Scientist: How does an antibody grip a patch where aromatic side chains sit among charged ones, so that some groups need covering and others need hydrogen-bond partners? The target is UPF0102 protein A2365_01075, and the binder is an Fv with heavy (HC) and light (LC) chains, each numbered sequentially.

Target: MDGKKKKNNKKLGKIGEEMAEDFLKKKGYDVVDRNFRTKWGEIDLVCRKKDVIIFVEVKTRIGEKFGLPEDAFNKDKMFRLRRNADAYMAFNAKQFSSYKIEGVCIVMDERELDRARRIDHYEDLN

Starting Fv: VH: EVQLVESGGGLVQPGGSLRLSCAASGFTISDYMMHWVRQAPGKGLEWVAYIIDDFGVISYADSVKGRFTISADTSKNTAYLQMNSLRAEDTAVYYCARGKEPKDPYAGYWGQGTLVTVSS VL: DIQMTQSPSSLSASVGDRVTITCRASQSISSGLAWYQQKPGKAPKLLIYSASKLQSGVPSRFSGSRSGTDFTLTISSLQPEDFATYYCQQTFNTRFTFGQGTKVEIK

Predicted starting complex, target first:
């Protein structure tokens, strides 16, 4: 019945992640990994800038909906992200001593779903 | 003594399925990164997948994602590679390998391989 | 994926020669690189890990070095048992790509 909505949401999520990558690359980030998964959950993007590993959660929305980044980054979500980040550092990035967790929210144009109306970057998620 | 013994290779038709086993001894597989690496006849090495069972960490090469599933059974101390929708290009010797140290990605121990042939 | 470009694809050398094999990463991988040796019909053997650290039991004539995204395996004085194929592999991210290999043959 709503298979088109689910299929469109999956395509939108992929488009949003690609936009987030391009946005971060323009800010001097190197994208190292995508979709790192553990039993705690998944990290959308793993980036590097200089000597710091940066884990990025990507959120994609259509239009200027009422909805705040806090809902996407509550305490439970952040706890799981930190656990996944710790695991990644232990297995892949042993030469790095520190990491950051950041967020990128892609607000898509309602009329052109391959266009972002706004991209919000949250560099202080801890 | 650390040993890895692969089994389950053989001849299979395109579109078929096969499950490889890697029986481990001398260590507990859940503590280590366990790899599958393949080598087509006359070709180079291609990394296929790894698992770190204690953390639920799994990664696949793009060439096999969606068709192959890596898993581990700690009670049998055995890693597995379930191969579905097999193609001619999956023909290779399949090696099981273990990281040199716990949580270490560098494959310090290898089995002798098992041959998978995908042919009509 | 991070591409590993290995050169040369093959070389011919004599016992006693100094042999150098190069591997270039398509992006920075820090020191997340290994070198493997493989003889015909055998499983690969780890030689170098973390770009320059010698694996236990590997002769000191083998060494690894890094300059930026360029990695080098050097055999200071080739021995008869060193005729093999050599592979680099990056382990910096979660998709452990190999180079295409370098076959070292007797001249």
């Amino acid at each position: 019945m709503d298979g088109k909505k689910k299929k469109n949401n999956k395509k939108l999520g992929k488009i949003g992640e690609e936009m987030a990558e391009d946005f971060l690359k323009k800010k001097g980030y190197d994208v190292v990994d995508r979709n790192f998964r553990t039993k705690w959950g998944e990290i959308d993007l793993v980036c590097r800038k200089k000597d710091v590993i940066i884990f990025v959660e990507v959120k994609t929305r259509i239009g200027e909906k009422f909805g705040l980044p806090e809902d996407a980054f509550n305490k439970d979500k952040m706890f799981r992200l930190r656990r996944n980040a710790d695991a990644y550092m232990a297995f892949n990035a042993k030469q790095f001593s520190s990491y950051k967790i950041e967020g990128v929210c892609i607000v898509m144009d309602e009329r052109e779903l391959d266009r972002a109306r706004r991209i919000d970057h949250y560099e202080d998620l801890n | 003594e650390v040993q890895l013994v692969e089994s389950g290779g053989g001849l299979v038709q395109p579109g078929g399925s096969l499950r490889l086993s890697c029986a481990a001894s001398g260590f507990t597989i859940s503590d280590y990164m366990m790899h599958w690496v393949r080598q087509a006849p006359g070709k180079g090495l291609e990394w296929v997948a790894y698992i770190i069972d204690d953390f639920g960490v799994i990664s696949y090469a793009d060439s096999v994602k969606g068709r192959f599933t890596i898993s581990a059974d700690t009670s049998k101390n055995t890693a597995y590679l379930q191969m579905n929708s097999l193609r001619a290009e999956d023909t290779a010797v399949y090696y099981c390998a273990r990281g040199k140290e716990p949580k270490d990605p560098y494959a310090g121990y290898w089995g002798q391989g098992t041959l998978v042939t995908v042919s009509s | 994926d991070i591409q590993m470009t290995q050169s040369p694809s093959s070389l011919s050398a004599s016992v006693g020669d100094r042999v150098t094999i190069t591997c270039r990463a398509s992006q920075s991988i820090s020191s997340g690189l290994a070198w493997y040796q493989q003889k015909p019909g055998k499983a690969p053997k780890l030689l170098i890990y973390s770009a320059s650290k010698l694996q236990s039991g590997v002769p000191s004539r083998f060494s690894g070095s890094r300059s930026g995204t360029d990695f080098t395996l050097t055999i200071s004085s080739l021995q008869p048992e060193d005729f093999a194929t050599y592979y680099c592999q990056q382990t910096f991210n979660t998709r452990f790509t190999f180079g295409q290999g370098t076959k070292v043959e007797i001249k």

Colleague: The HC meets the target's helical Phe91 and loop residue Lys39, while the LC reaches strand residues Val32 and Asp33 and loop residues Gln95 and Phe96. Every structure here, and every gain, loss or tie, is a computed estimate rather than a measurement.

Scientist: Take HC P105M with LC S30R. Pro105, in CDR-H3, grazes target Phe91, and Ser30, in CDR-L1, hydrogen-bonds to and rests on target Gln95.

Colleague: Predicted binding is far weaker than for the starting design, our incumbent. No reliable pose emerges, so the contacts cannot say which edit is responsible.

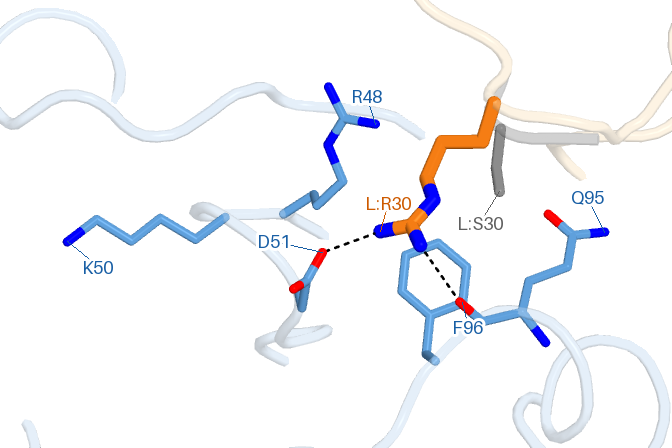
LC S30R near target Arg48, Gln95 and Phe96, with the old side chain gray, the new one orange and target residues blue. Here and below, any dashes link polar atoms that lie close in one sampled model; a bond that most other predictions lack is treated as absent in the text.

Scientist: What about HC K103R alone? That CDR-H3 lysine lies against target Phe91.

Colleague: Computed binding is essentially unchanged, so the incumbent stays. Arginine also lies against the ring, and HC Asp104 gains a salt bridge to target Lys94. One long cation seems as good as the other here.

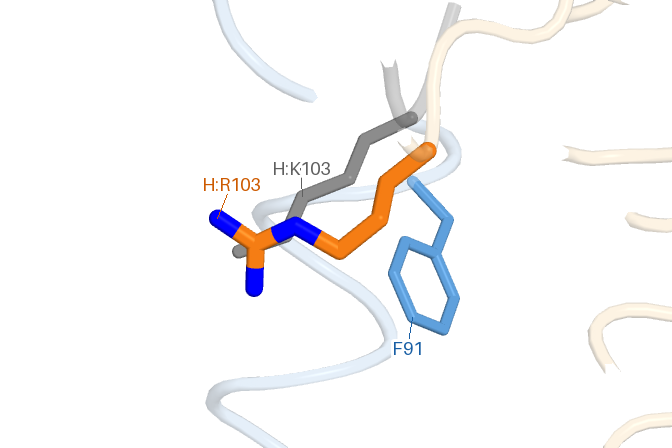
HC K103R beside target Phe91.

Scientist: Try HC Y50N, HC G56S and LC F92W. In CDR-H2, Tyr50 brushes target Asn92 and Gly56 skims target Arg37, Thr38 and Lys39. Phe92, in CDR-L3, packs against target Val32 and Phe96.

Colleague: The set is predicted to impair binding severely, and it yields no trustworthy complex. Tryptophan may be too bulky, but the edits cannot be separated.

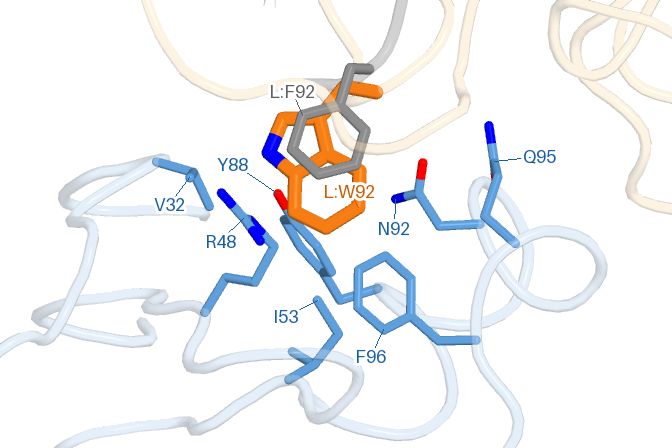
LC F92W among target Val32, Arg48, Tyr88 and Phe96.

Scientist: And HC I52Y with LC N93M? Ile52, in CDR-H2, contacts target Phe91. Asn93, in CDR-L3, nestles against target Val32 and Asp33, hydrogen-bonding to the Val32 backbone and, through its own backbone, to target Asn92.

Colleague: Computed binding drops sharply, with no dependable pose. Methionine cannot reproduce asparagine's side-chain hydrogen bonding and tyrosine needs more room than isoleucine, so either could be the cause.

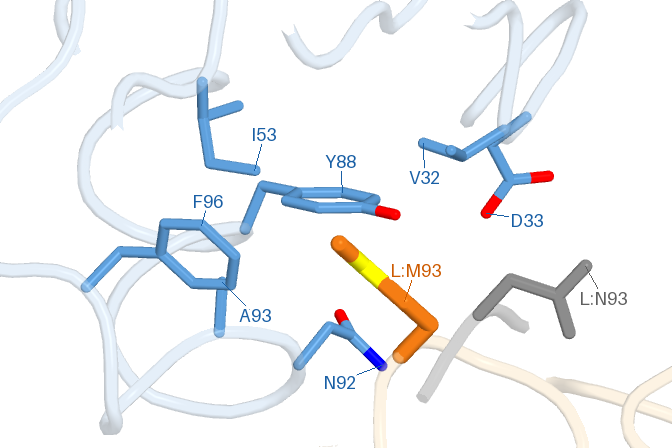
LC N93M near target Val32, Asp33 and Asn92.

Scientist: What does LC T91Y do? This CDR-L3 threonine has only a glancing contact with target Asn92.

Colleague: It is expected neither to help nor to hurt, and is not kept. Tyrosine remains just as peripheral, and the salt bridge from HC Asp104 to target Lys94 reappears without evident benefit.

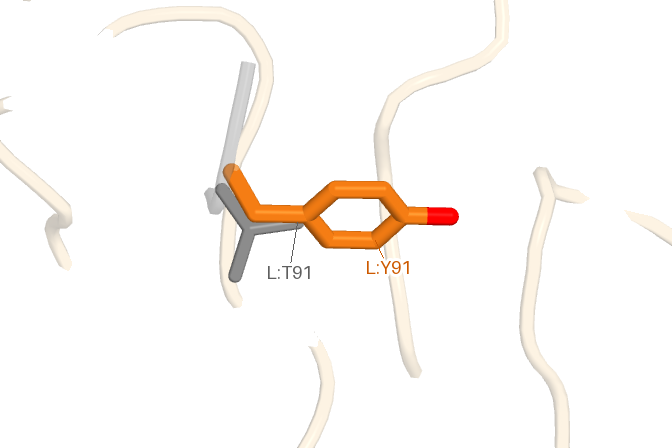
LC T91Y, with no target residue near enough to draw.

Scientist: Consider HC F55H, HC D104E and LC F92Y. Phe55, in CDR-H2, covers target Phe91 and pairs backbones with target Lys39. Asp104 grazes target Lys94, and LC Phe92 sits on target Val32 and Phe96.

Colleague: This variant is computed to be unfavorable. His55 keeps the ring contact but loses the backbone bond, and Glu104 stays marginal. Tyr92 trades target Phe96 for a hydrogen bond to target Arg48, while LC Ser28 loses its bond to that arginine. The added polarity may not repay the lost contacts.

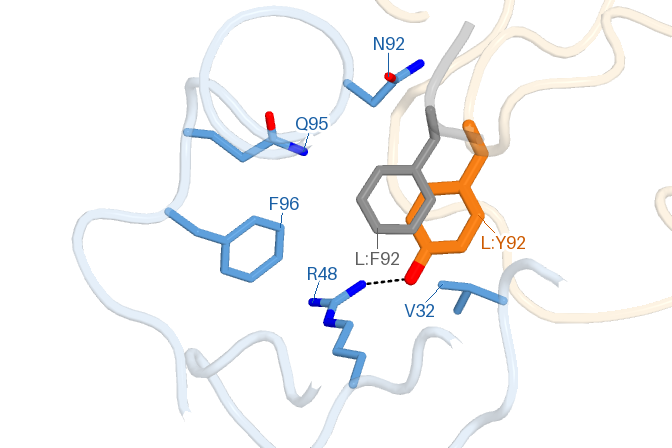
LC F92Y near target Val32, Arg48 and Phe96.

Scientist: Suppose the LC takes I29L, F92L and N93L. Ile29 brushes target Gln95, Phe92 contacts target Val32 and Phe96, and Asn93 bonds to target Val32 and Asn92.

Colleague: Predicted binding is weaker. Leu29 grazes target Arg48, Leu92 retains only target Phe96, and Leu93 meets target Val32 and Tyr88 without hydrogen bonding. Polar contacts form elsewhere, but leaving the target's strand backbone without its partner could outweigh them.

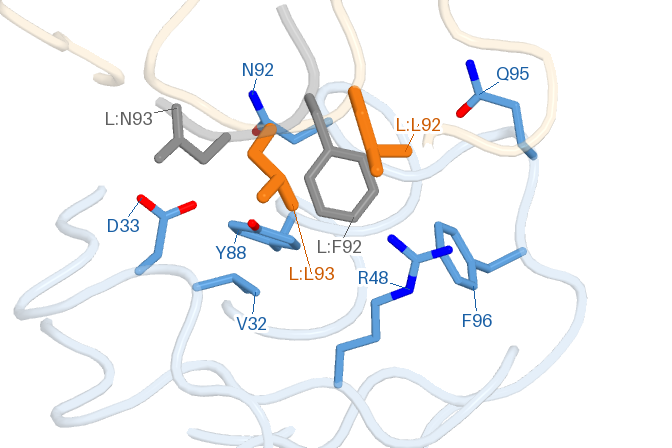
LC F92L and N93L near target Val32, Asp33, Tyr88 and Phe96.

Scientist: How about LC F92L with LC S52D? Phe92 has those same neighbors, and Ser52, in CDR-L2, makes no lasting target contact.

Colleague: The pair is predicted to improve binding and becomes the incumbent. Leu92 fits against target Val32, Ala93 and Phe96, and its backbone bonds to target Tyr88. LC Gln27 and Ile29 gain hydrogen bonds to target Val31 and Gln95, though LC Ser28 loses its bond to target Arg48. The smaller leucine may let the loops settle closer. Asp52 stays out of contact, but its contribution is not isolated.

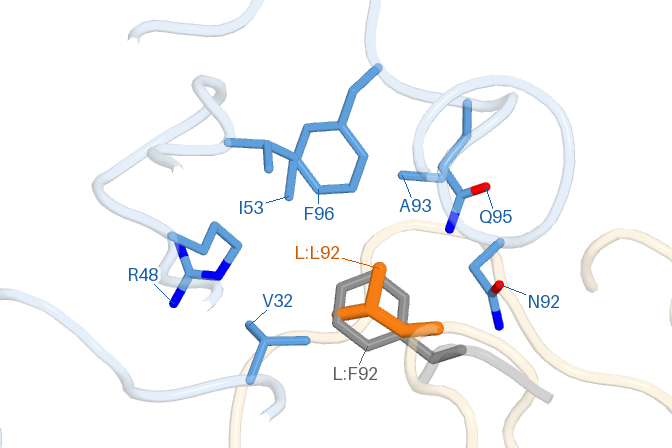
LC F92L among target Val32, Ala93 and Phe96.

Scientist: From there, what of LC S30G and L92I? Ser30 now leans on target Gln95 and Phe96, and Leu92 spans target Val32, Ala93 and Phe96.

Colleague: They are expected to hurt badly. Gly30 hardly reaches the target, Ile92 loses target Val32 and Ala93, and LC Gln27 loses its bond to target Val31. Branching nearer the backbone may fit poorly, and glycine offers no side chain to pack.

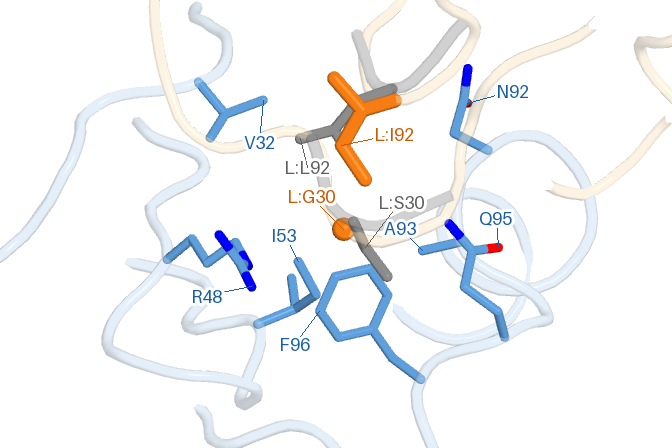
LC L92I and S30G near target Val32, Ala93, Gln95 and Phe96.

Scientist: And HC F55Q by itself? In the incumbent, Phe55 touches target Trp40 and Phe91 while pairing backbones with target Lys39.

Colleague: Computed binding goes down. Glutamine preserves the backbone bond and the Phe91 contact but gives up Trp40. A broad nonpolar ring probably bridges those target aromatics better than a flexible amide.

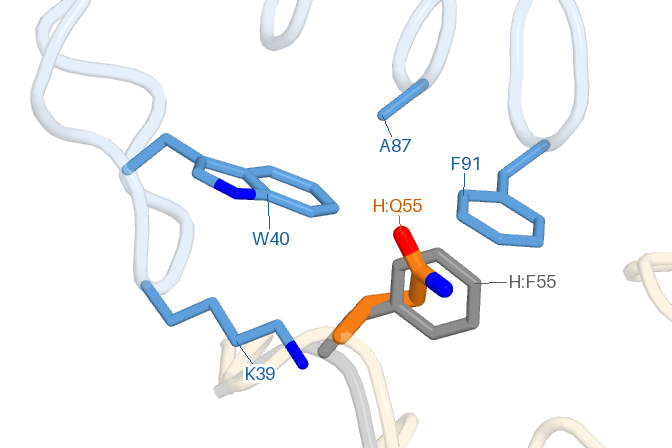
HC F55Q near target Lys39, Trp40 and Phe91.

Scientist: Take HC I52W, HC G56L and LC S31Y. Ile52 rests on target Phe91, Gly56 skims the target's Lys39 loop, and Ser31 grazes target Gln95.

Colleague: Predicted binding is much weaker. Trp52 reaches target Ala90 and Phe91, Leu56 presses on target Lys39, and Tyr31 remains marginal. HC Phe55 and Lys103 both lose target Phe91, suggesting that the added bulk displaces useful contacts.

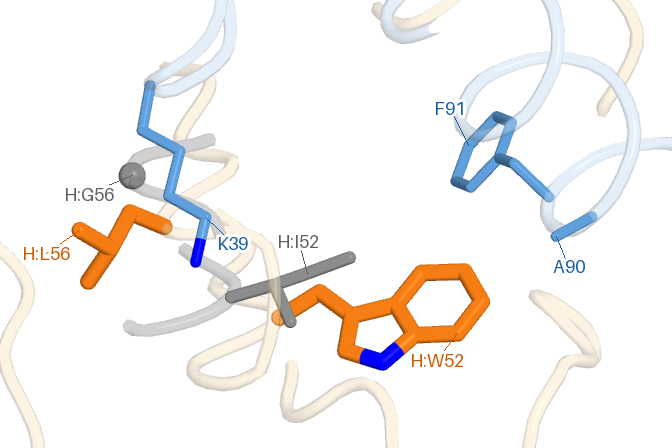
HC G56L and I52W near target Lys39, Ala90 and Phe91.

Scientist: What happens with HC K103Y? The lysine still lies against target Phe91.

Colleague: That edit is computed to be favorable, giving a new incumbent. Tyrosine meets the same ring, and the LC Thr91 backbone gains a bond to target Asn92, although LC Leu92 slips off target Ala93. Since arginine made no difference, aromatic packing plausibly suits this spot better than a flexible cation.

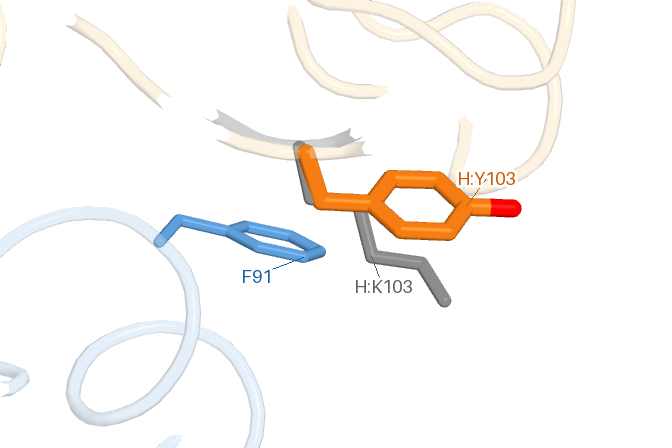
HC K103Y beside target Phe91.

Scientist: Consider HC F55Y with LC S30V and G32L. Phe55 holds target Lys39, Trp40 and Phe91, Ser30 contacts target Gln95 and Phe96, and Gly32 brushes target Gln95.

Colleague: Together they are predicted to impair binding. Tyr55 keeps its partners and adds target Ala87, Val30 keeps its own, and Leu32 packs against target Gln95. The backbone bond to Gln95 shifts from LC Ile29 to LC Ser31, and LC Thr91 loses target Asn92. Crowding in CDR-L1 is one possible explanation.

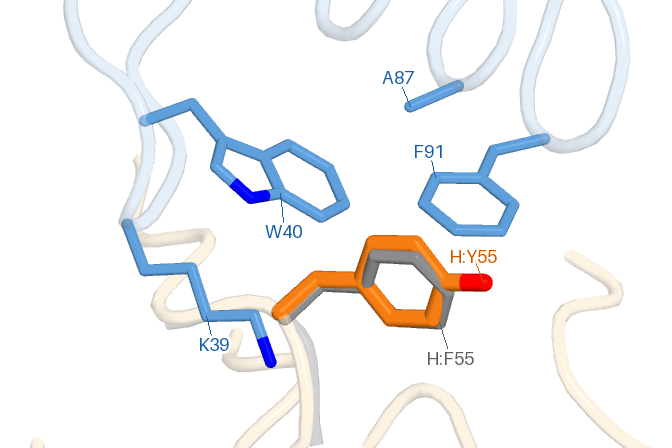
HC F55Y near target Lys39, Trp40, Ala87 and Phe91.

Scientist: What about LC N93K alone? Asn93 still bonds to target Val32 and Asn92, right beside target Asp33.

Colleague: Computed binding falls steeply, and no credible pose remains. Despite the nearby acid, lysine is probably too long to replace a short side chain bonded to the target's backbone. That would also fit the methionine and leucine variants.

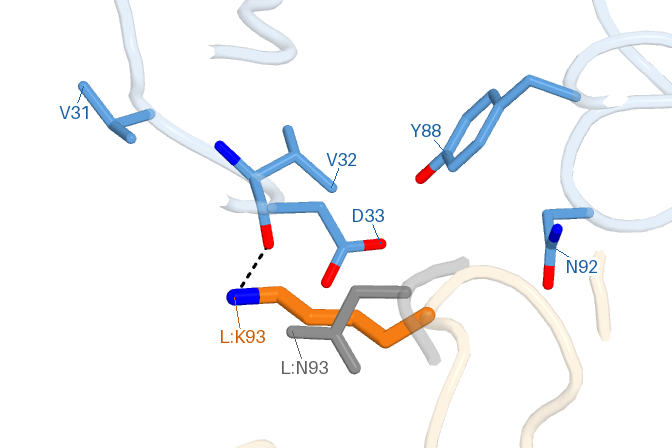
LC N93K near target Val32, Asp33 and Asn92.

Scientist: Try HC V57A with LC S30N and N93S. Val57, in CDR-H2, packs against target Phe36 and Thr38. Ser30 contacts target Gln95 and Phe96, and Asn93 has the same bonds.

Colleague: Predicted binding is stronger, and this becomes the incumbent. Ser93 keeps the bond to the target Val32 backbone and exchanges target Asn92 for a bond to target Asp33. Asn30 keeps both neighbors, Ala57 makes only light contact, and LC Leu92 regains target Ala93. A compact hydroxyl seems well matched to this strand, though no edit can be credited alone.

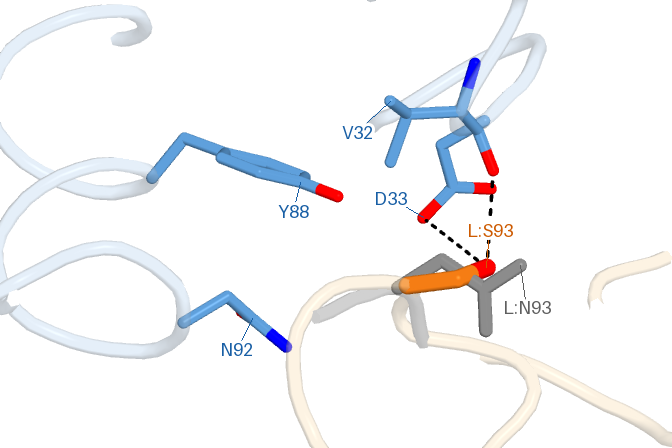
LC N93S near target Val32, Asp33 and Asn92.

Scientist: And HC Y50W, HC G56A and LC S31W? Tyr50 now grazes target Phe36, Gly56 skims the target's Lys39 loop, and Ser31 brushes target Gln95.

Colleague: The combination is expected to hurt considerably. Trp50 stays peripheral, Ala56 presses on target Lys39, and Trp31 lies on target Gln95. LC Ser28 loses a backbone bond to target Arg48, while HC Asp104 pairs with target Lys94. Position 56 may need glycine's small size or backbone freedom, but each of its replacements comes with other edits.

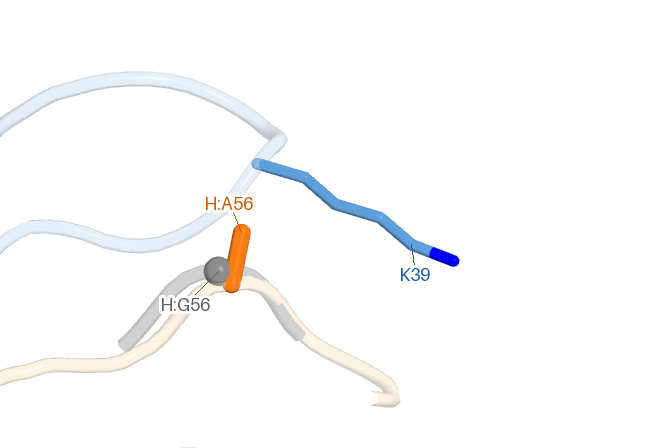
HC G56A beside target Lys39.

Scientist: What does HC P105F do? The proline only just reaches target Phe91.

Colleague: It is computed to be strongly unfavorable. Phe105 and HC Met33 pack against target Phe91, but LC Ser28 loses its packing and backbone bond to target Arg48, gaining a different hydrogen bond there, and LC Ile29 loses target Gln95. Proline may hold CDR-H3 in a shape that lets both chains seat, consistent with the methionine variant.

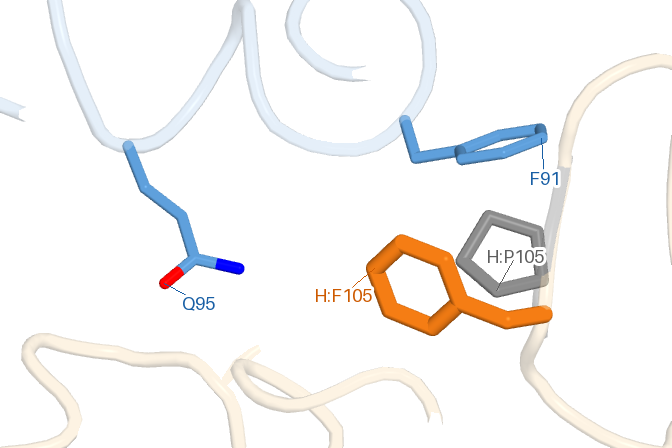
HC P105F near target Phe91 and Gln95.

Scientist: Which design is best overall?

Colleague: The incumbent carrying HC V57A and K103Y with LC S30N, S52D, F92L and N93S. Its modelled interface is confident, and its predicted binding is far stronger than the starting design's.

Best Fv: VH: EVQLVESGGGLVQPGGSLRLSCAASGFTISDYMMHWVRQAPGKGLEWVAYIIDDFGAISYADSVKGRFTISADTSKNTAYLQMNSLRAEDTAVYYCARGKEPYDPYAGYWGQGTLVTVSS VL: DIQMTQSPSSLSASVGDRVTITCRASQSINSGLAWYQQKPGKAPKLLIYSADKLQSGVPSRFSGSRSGTDFTLTISSLQPEDFATYYCQQTLSTRFTFGQGTKVEIK

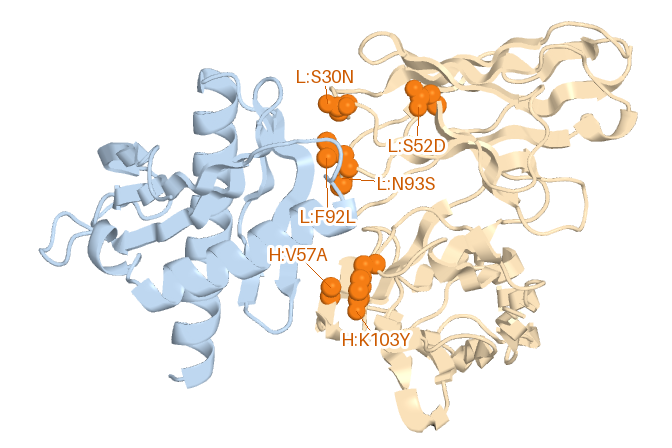
The whole final complex, with the target pale blue, the binder pale orange and side chains that differ from the start as orange spheres.

Scientist: So what does this target want from a binder?

Colleague: The predictions favor surrounding target Phe91 with HC Ile52 and aromatic rings at HC 55 and 103, with Phe55 also covering target Trp40 and pairing backbones with target Lys39. On the LC, they favor leucine at 92 against target Val32, Ala93 and Phe96, a short hydrogen-bonding side chain at 93, and Thr94 bonded to target Asp33. CDR-L1 should keep its backbone bonds to target Arg48 and Gln95, with a small polar residue at 30.

They argue against lysine at LC 93, glutamine at HC 55 and phenylalanine in place of HC Pro105. Less certainly, since those edits come in groups, they discourage enlarging HC Ile52 or Gly56 and putting nonpolar side chains at LC 93. A salt bridge to target Lys94 brings no evident predicted gain, and extra packing is best avoided where it disturbs the backbone hydrogen bonds.